# Fitting a minibinder to a helical patch on a RidA family protein

The surface this binder covers on its target, a RidA family protein, spans two helices and their neighbouring loops, with nonpolar side chains bordered by polar and charged ones. The 89-residue minibinder lays its second helix across this patch.

Target sequence: MERVVTSPDPYAAILLSQGIKVGNLAFISGQAGYDDDGEIVKGGFSAQSEQAFSNLSRALEAAGSSLKDVVKVSIFMTDMSNFDALVALRRKYFTEPYPADTLLEVKGLYSEEAVIEIEAIGLITPK

Starting binder: GKSVLDVVFDEFIKDENGNPLPDDIIIMLASLKSLARKGKSYEEIKKEFEEIMKNRPDLLSEEEEEVVEEFLEKYPDEIEKESEEYRNQ

In silico complex, binder last:
């Protein structure tokens, strides 16, 4: 198995990988809406969700995958009243067939500021 | 049941042909609607949107920003009613 490496990589200092490649699958760690300094971006759910998808895309691409190659996604939110926004995000970032999906409301994420976190399994396609 | 804010939101995010507005507009409007559900006043929501666009001007084009502003100007009463209902629970 092989470590997925991104730049920046805020996870290395807290002893986890951005992702792990096994065969033709990339297992990407949950991505919150952190900036290049590892700080949660300001701007509420809208800004954090866009940044989280950007971070997820970066990690998938580093693995040789992409958002359109995601087969399973798990989405963790602190407030389910953002469900309509989440459906629009799925439409924006995924395509048919849409990934298998788990959506949860949680009491909190690793940071008090974080309102969304997204983990994924992506298919690594041969070139 | 649907709240009055949900009804106007659902109508607003579709054009005259029933097609959805751009996803970035819907994402922003739905997130602002969520703030009303948590008891944020209309004025607080307007201020929040202004702060978002100041810090993240990349989230919406100028044209898309105007559409979000149109919603806020058109439905202040519905937004405030939603917020008041949360605070009165």
């Amino acid at each position: 198995m092989e470590r997925v490496v991104t730049s920046p990589d805020p996870y290395a200092a807290i002893l986890l990988s951005q992702g792990i490649k096994v065969g033709n699958l990339a297992f990407i760690s949950g991505q919150a809406g952190y900036d290049d300094d590892g700080e949660i971006v300001k701007g509420g759910f809208s800004a954090q969700s866009e940044q989280a998808f950007s971070n997820l895309s970066r990690a998938l691409e580093a693995a040789g995958s992409s958002l359109k190659d995601v087969v399973k996604v798990s989405i963790f939110m602190t407030d389910m009243s953002n469900f309509d926004a989440l459906v629009a995000l799925r439409r924006k970032y995924f395509t048919e067939p849409y990934p298998a999906d788990t959506l949860l409301e949680v009491k909190g994420l690793y940071s008090e500021e974080a309102v969304i976190e997204i983990e994924a399994i992506g298919l690594i396609t041969p070139k | 049941g649907k709240s009055v804010l949900d009804v106007v939101f659902d109508e607003f995010i579709k054009d005259e042909n029933g097609n959805p507005l751009p996803d970035d507009i819907i994402i922003m409007l739905a997130s602002l609607k969520s703030l009303a559900r948590k008891g944020k006043s209309y004025e607080e929501i307007k201020k929040e949107f202004e702060e978002i666009m100041k810090n993240r001007p990349d989230l919406l084009s100028e044209e898309e920003e105007e559409v979000v502003e149109e919603f806020l100007e058109k439905y202040p009463d519905e937004i405030e009613k939603e917020s008041e209902e949360y605070r009165n629970q």

All structures and shifts in binding described here are computed, with nothing measured at the bench. Each candidate is made from the running best, initially the starting binder, and compared with it.

## 1. Ser31 to Leu

Binder Ser31, in helix 2, rests against target Phe45. With leucine here, computed binding goes down sharply. The binder can no longer be placed reliably, perhaps because there is too little room for the larger side chain.

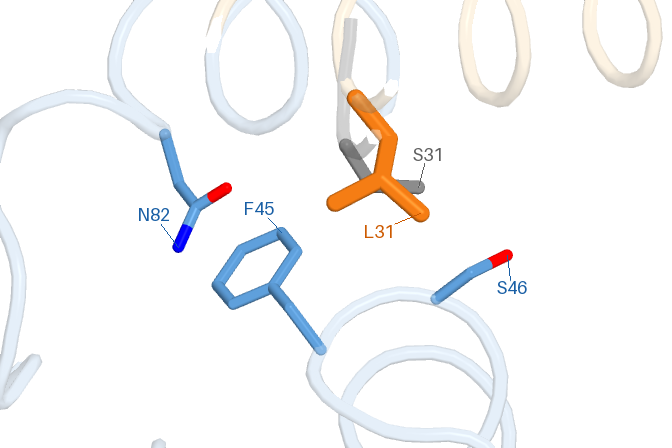
Ser31 to Leu near target Phe45, Ser46 and Asn82, with the old side chain gray, the new one orange and target residues blue. Here and below, any dashes link polar atoms that lie close in one sampled model; only those that persist from model to model count as bonds in the text.

## 2. Lys38 to Gln

Further along helix 2, Lys38 forms a salt bridge with target Asp79. Glutamine leaves predicted affinity about the same, so the running best stands. Gln38 only grazes Asp79, which suggests the bridge is dispensable.

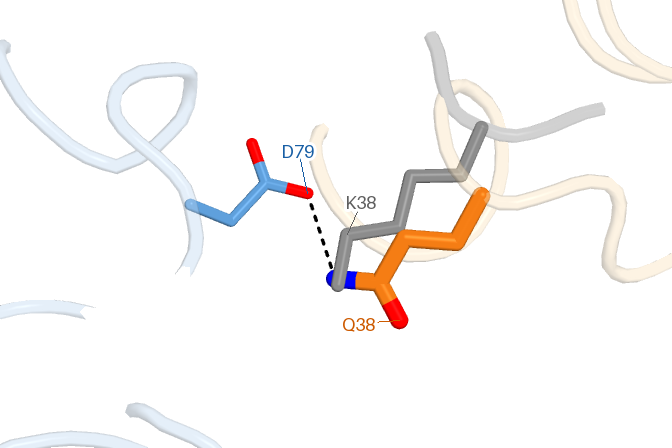
Lys38 to Gln beside target Asp79.

## 3. Lys38 to Leu

This candidate swaps the same partner of target Asp79 for leucine. The modelled interaction gets weaker, and no dependable bound arrangement emerges. Since glutamine is tolerated, the likely problem is a nonpolar group beside a carboxylate.

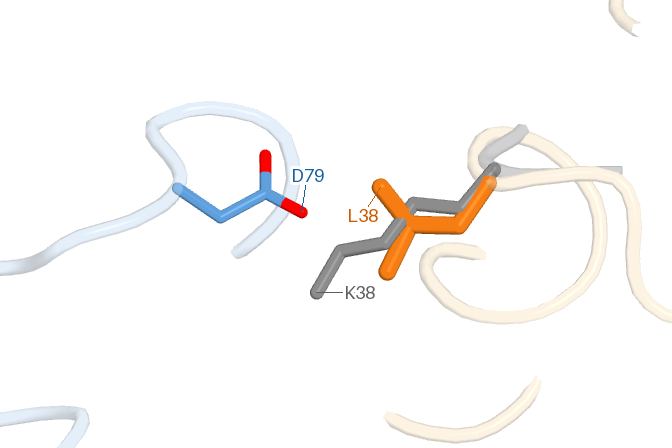
Lys38 to Leu, laid onto the earlier design's pose, beside target Asp79.

## 4. Asp23 to Pro

Asp23, at the start of helix 2, touches target Lys92 and forms a salt bridge with target Arg91. Proline is predicted to strengthen binding, and this becomes the running best. Pro23 lies against target Ala88 and Lys92, while binder Pro20 now meets Arg91. Proline suits a helix's first turn and may steady this end.

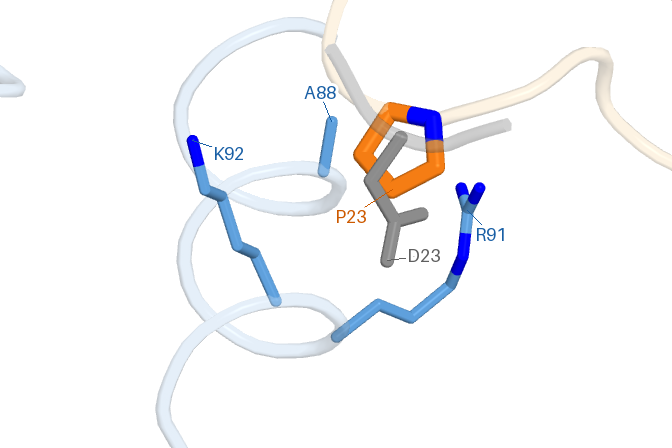
Asp23 to Pro among target Ala88, Arg91 and Lys92.

## 5. Pro22 to Trp and Ser34 to Tyr

Loop residue Pro22 brushes target Arg91, and Ser34 in helix 2 hydrogen-bonds to target Asp79. With both replaced, predicted affinity decreases. Trp22 finds no lasting contact, and Tyr34 leans on Asp79 without the hydrogen bond. That loss may matter, but either change could be responsible.

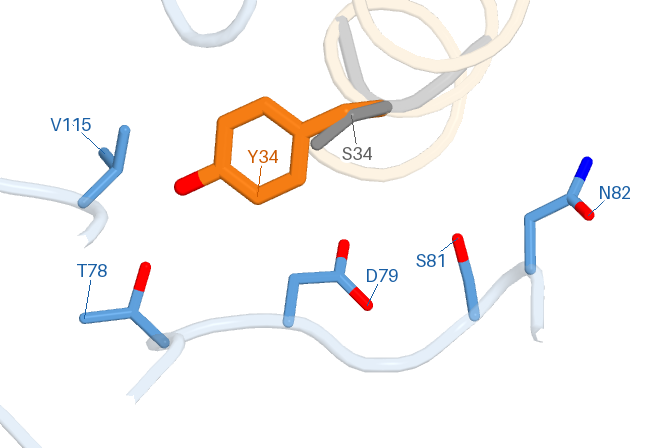
Ser34 to Tyr near target Asp79, Ser81 and Asn82.

## 6. Leu59 to Phe

Leu59, in a binder loop, sits against target Ala47 and Glu50. Computed binding goes down with phenylalanine. The ring keeps both neighbours and polar contacts appear elsewhere, so the contacts do not explain the drop.

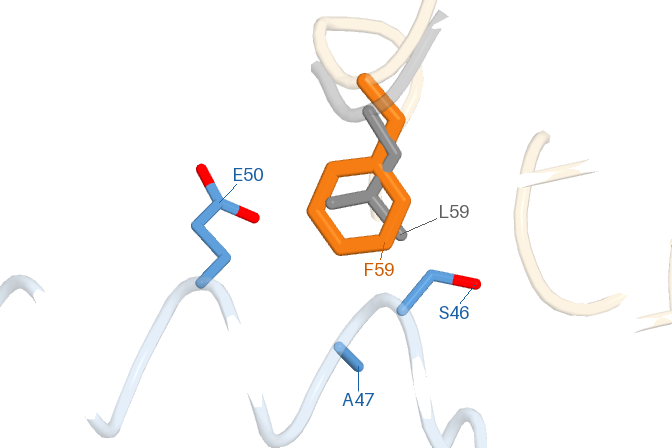
Leu59 to Phe beside target Ser46, Ala47 and Glu50.

## 7. Lys38 to Gln and Ile52 to Ala

In the running best, Lys38 hardly reaches target Asp79, while Ile52 in helix 3 touches target Gly43. The modelled interaction gets stronger, and both changes are carried forward.

Gln38 settles against Asp79 and Ala52 still meets Gly43. Binder Ser34 moves its hydrogen bond from Asp79 to target Asn82, and binder Glu48 bonds to the backbone of target Gly44. The smaller alanine may let helix 3 sit closer, but it is never tried alone, and the earlier glutamine candidate lacks Pro23.

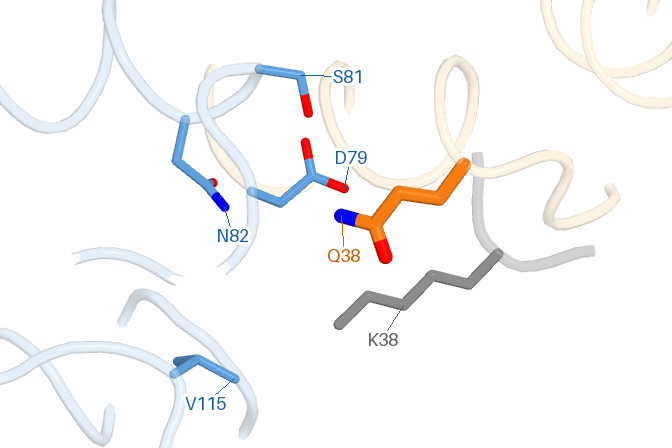
Lys38 to Gln near target Asp79, Ser81 and Asn82.

## 8. Asn55 to Glu

Asn55 in helix 3 lies against target Lys42. With glutamate, predicted affinity increases, giving a new running best. Glu55 keeps that contact, though binder Glu48 loses its bond to target Gly44. Attraction to the lysine's positive charge is a plausible reason, although no salt bridge is seen.

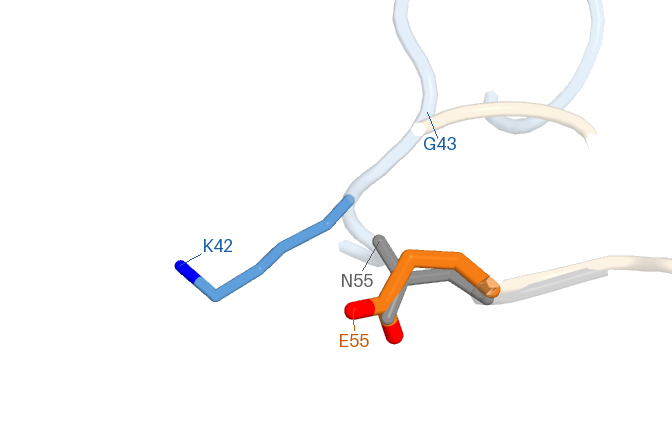
Asn55 to Glu beside target Lys42 and Gly43.

## 9. Leu59 to His

Binder Leu59 now touches target Ser46, Ala47 and Glu50. Histidine is predicted to weaken binding greatly. It hydrogen-bonds to Ser46 and Glu50, but leucine's packing disappears, as does binder Ser31's bond to Ser46. Taken with phenylalanine, this suggests that rings fit here less well than leucine.

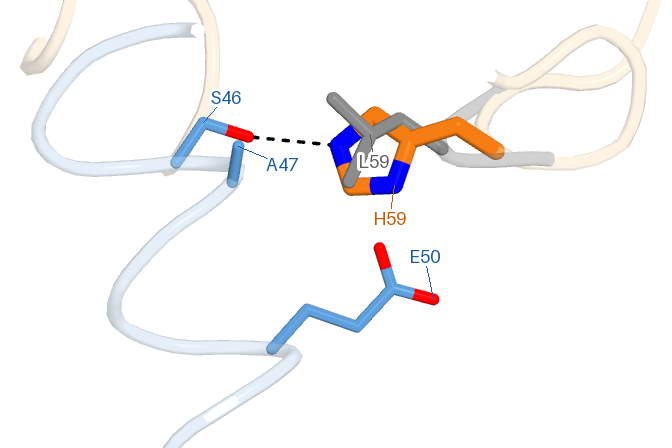
Leu59 to His beside target Ser46, Ala47 and Glu50.

## 10. Gln38 to Asp

Binder Gln38 rests on target Asp79 and hydrogen-bonds to it. Computed binding goes down steeply with aspartate. Two negative charges now sit close together, and their repulsion probably disturbs the fit.

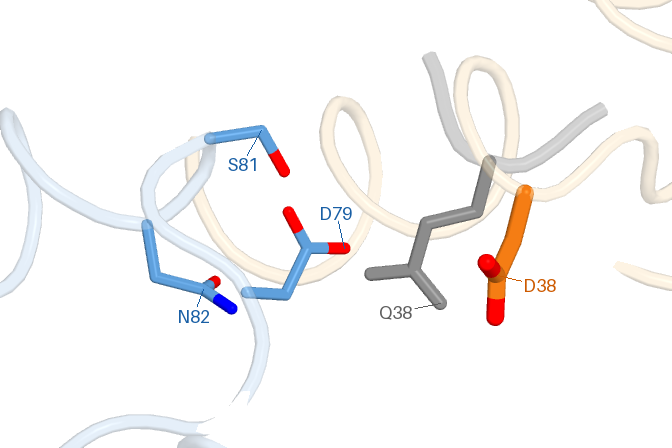
Gln38 to Asp near target Asp79, Ser81 and Asn82.

## 11. Met28 to Tyr

Met28 in helix 2 contacts target Ser46. With tyrosine, the modelled interaction gets much weaker. Tyr28 touches the same serine, so the contacts offer no explanation; a rigid ring may adapt less well than flexible methionine.

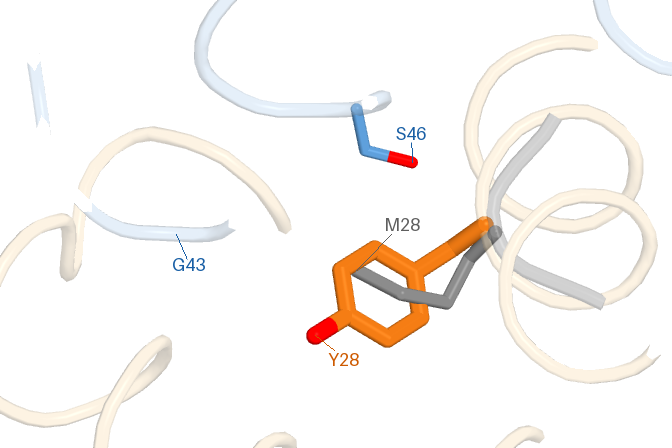
Met28 to Tyr near target Gly43 and Ser46.

## 12. Phe9 to Val and Asp24 to Pro

Phe9 in helix 1 leans on target Asp84. Asp24 in helix 2 forms a salt bridge with target Lys92, close to target Glu50. Predicted affinity decreases sharply, and the binder's placement becomes uncertain. Valine's shorter reach, the missing charge or proline's backbone constraints could each contribute.

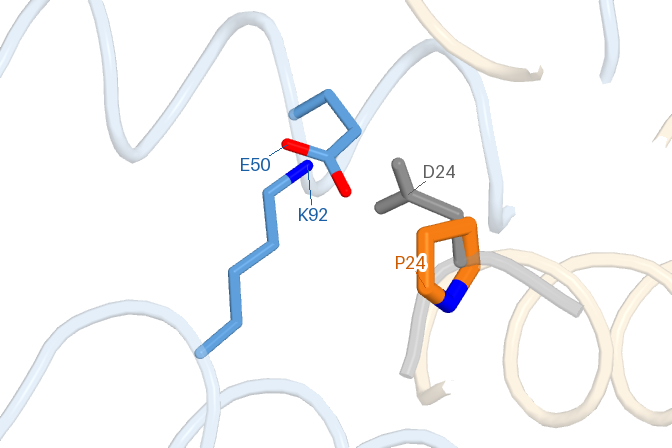
Asp24 to Pro near target Glu50 and Lys92.

## 13. Pro20 to Asp and Pro22 to Tyr

In the loop before helix 2, Pro20 rests on target Arg91 and Pro22 skims it. The pair of changes is predicted to weaken binding. Asp20 gains a salt bridge with Arg91, but Tyr22 has no stable partner. Binder Leu21 loses its backbone hydrogen bond to Arg91, and binder Phe9 leaves target Asp84. Removing both prolines may loosen the loop.

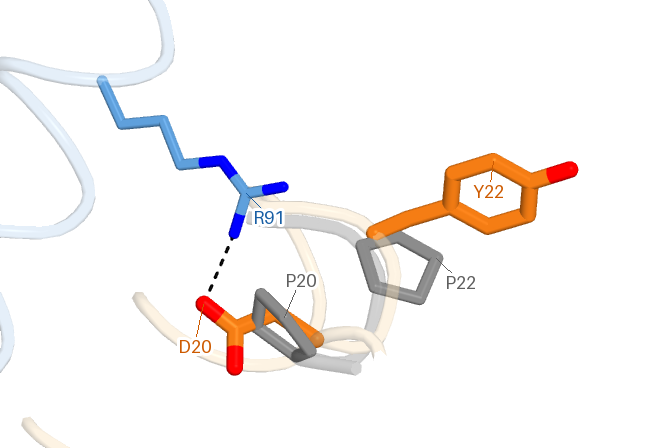
Pro20 to Asp and Pro22 to Tyr beside target Arg91.

## 14. Lys33 to Gly

Lys33 in helix 2 makes a salt bridge with target Asp84. With glycine, computed binding goes down by a large margin, and no trustworthy complex emerges. Glycine removes the charge and tends to destabilize helices, and either effect could account for this.

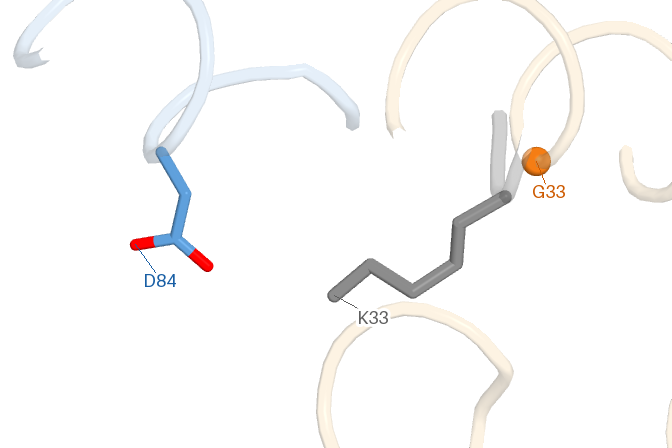
Lys33 to Gly beside target Asp84.

## 15. Ser34 to Gln

Binder Ser34 now hydrogen-bonds to target Ser81 and Asn82. The modelled interaction gets far weaker with glutamine. Gln34 bonds to the backbone of target Asp79 instead, and binder Ala30 loses contact with target Asp84 and Ala85. The longer side chain probably props the helix away.

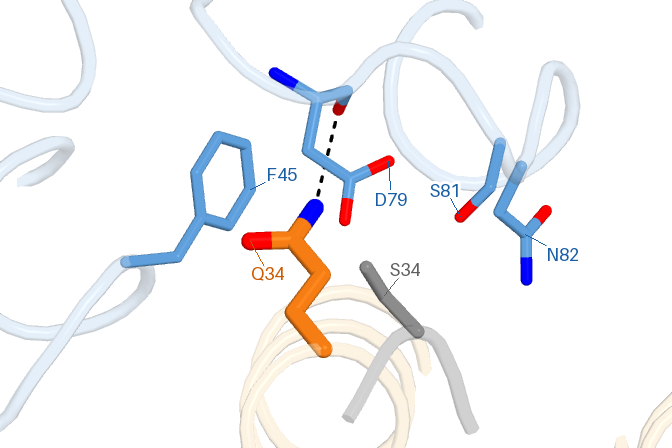
Ser34 to Gln among target Phe45, Asp79, Ser81 and Asn82.

## 16. Arg37 to Lys

Arg37 in helix 2 touches target Ser81. Computed binding goes up with lysine, which joins the running best. The contact and charge are unchanged, so the cause is unclear, though a slimmer side chain may fit more easily.

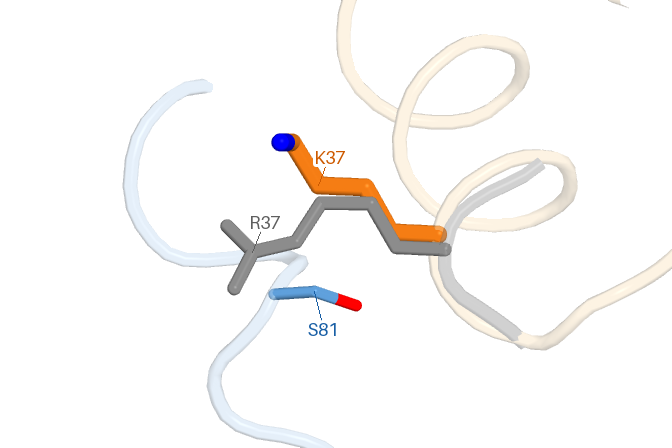
Arg37 to Lys beside target Ser81.

## 17. Asp24 to Tyr

Binder Asp24 pairs with target Lys92 while sitting near the like charge of target Glu50. With tyrosine, predicted affinity decreases greatly. Tyr24 makes no consistent contact, and binder Arg56 loses its hydrogen bond to target Gln51. The salt bridge seems to outweigh any repulsion from Glu50.

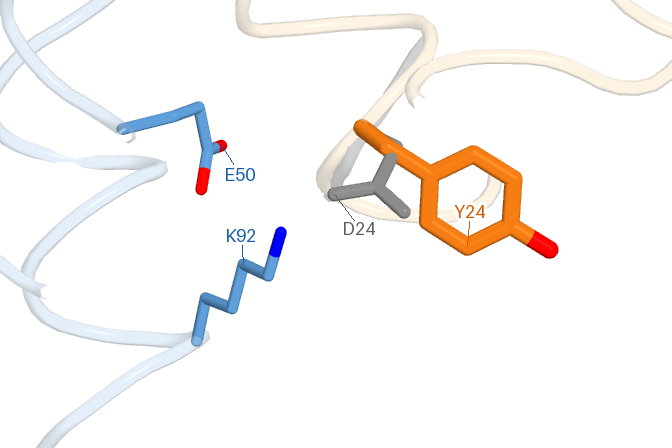
Asp24 to Tyr near target Glu50 and Lys92.

## 18. Pro20 to Ser and Ile26 to Val

Binder Pro20 lies against target Arg91, and Ile26 in helix 2 against target Ala88. Computed binding is essentially unchanged, and neither change is kept. Ser20 hydrogen-bonds to Arg91 and Val26 still reaches Ala88, so the new contacts may simply match the old.

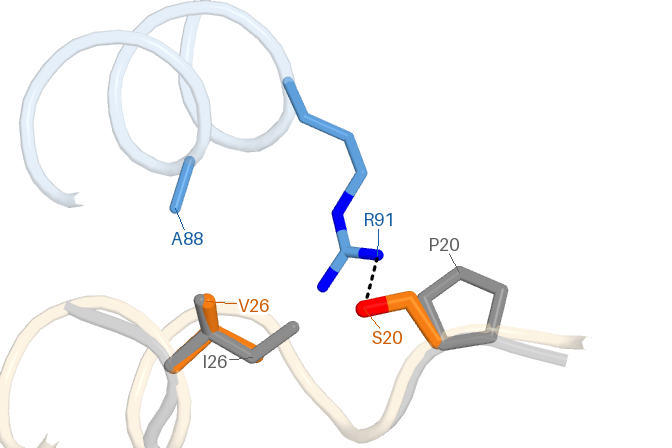
Pro20 to Ser and Ile26 to Val near target Ala88 and Arg91.

## What this target wants from a binder

The best design overall is candidate 16, predicted to bind far more strongly than the start. It carries Asp23 to Pro, Arg37 to Lys, Lys38 to Gln, Ile52 to Ala and Asn55 to Glu.

Final binder: GKSVLDVVFDEFIKDENGNPLPPDIIIMLASLKSLAKQGKSYEEIKKEFEEAMKERPDLLSEEEEEVVEEFLEKYPDEIEKESEEYRNQ

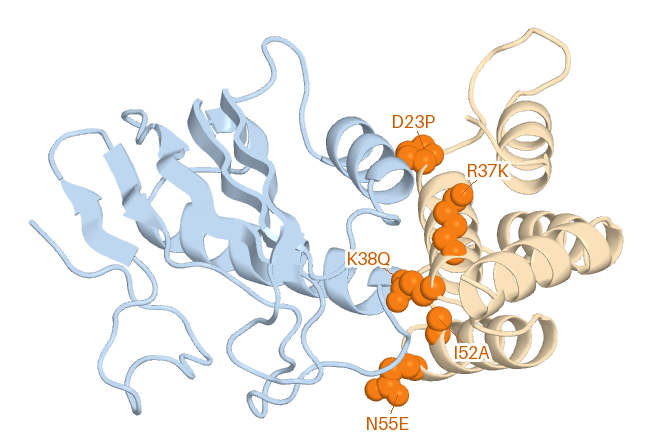
The final complex, with the target pale blue, the binder pale orange and side chains that differ from the start as orange spheres.

The predictions favor a closely seated helix 2. Its Ile26, Ile27, Met28 and Ala30 provide nonpolar packing over target Ser46, Ala85, Ala88 and Leu89, while positions 31 and 34 do best with a small serine. On either side, binder Asp24 and Lys33 supply opposite charges for target Lys92 and Asp84.

Around that core, the predictions favor proline at binder position 23, lysine at 37, glutamine at 38 together with alanine at 52, glutamate at 55 and leucine at 59. They argue against added bulk at 31 or 34, aromatic rings at 24, 28 or 59, glycine at 33, and leucine or aspartate facing target Asp79. A new hydrogen bond or salt bridge does not by itself ensure higher predicted affinity, particularly when existing packing is lost.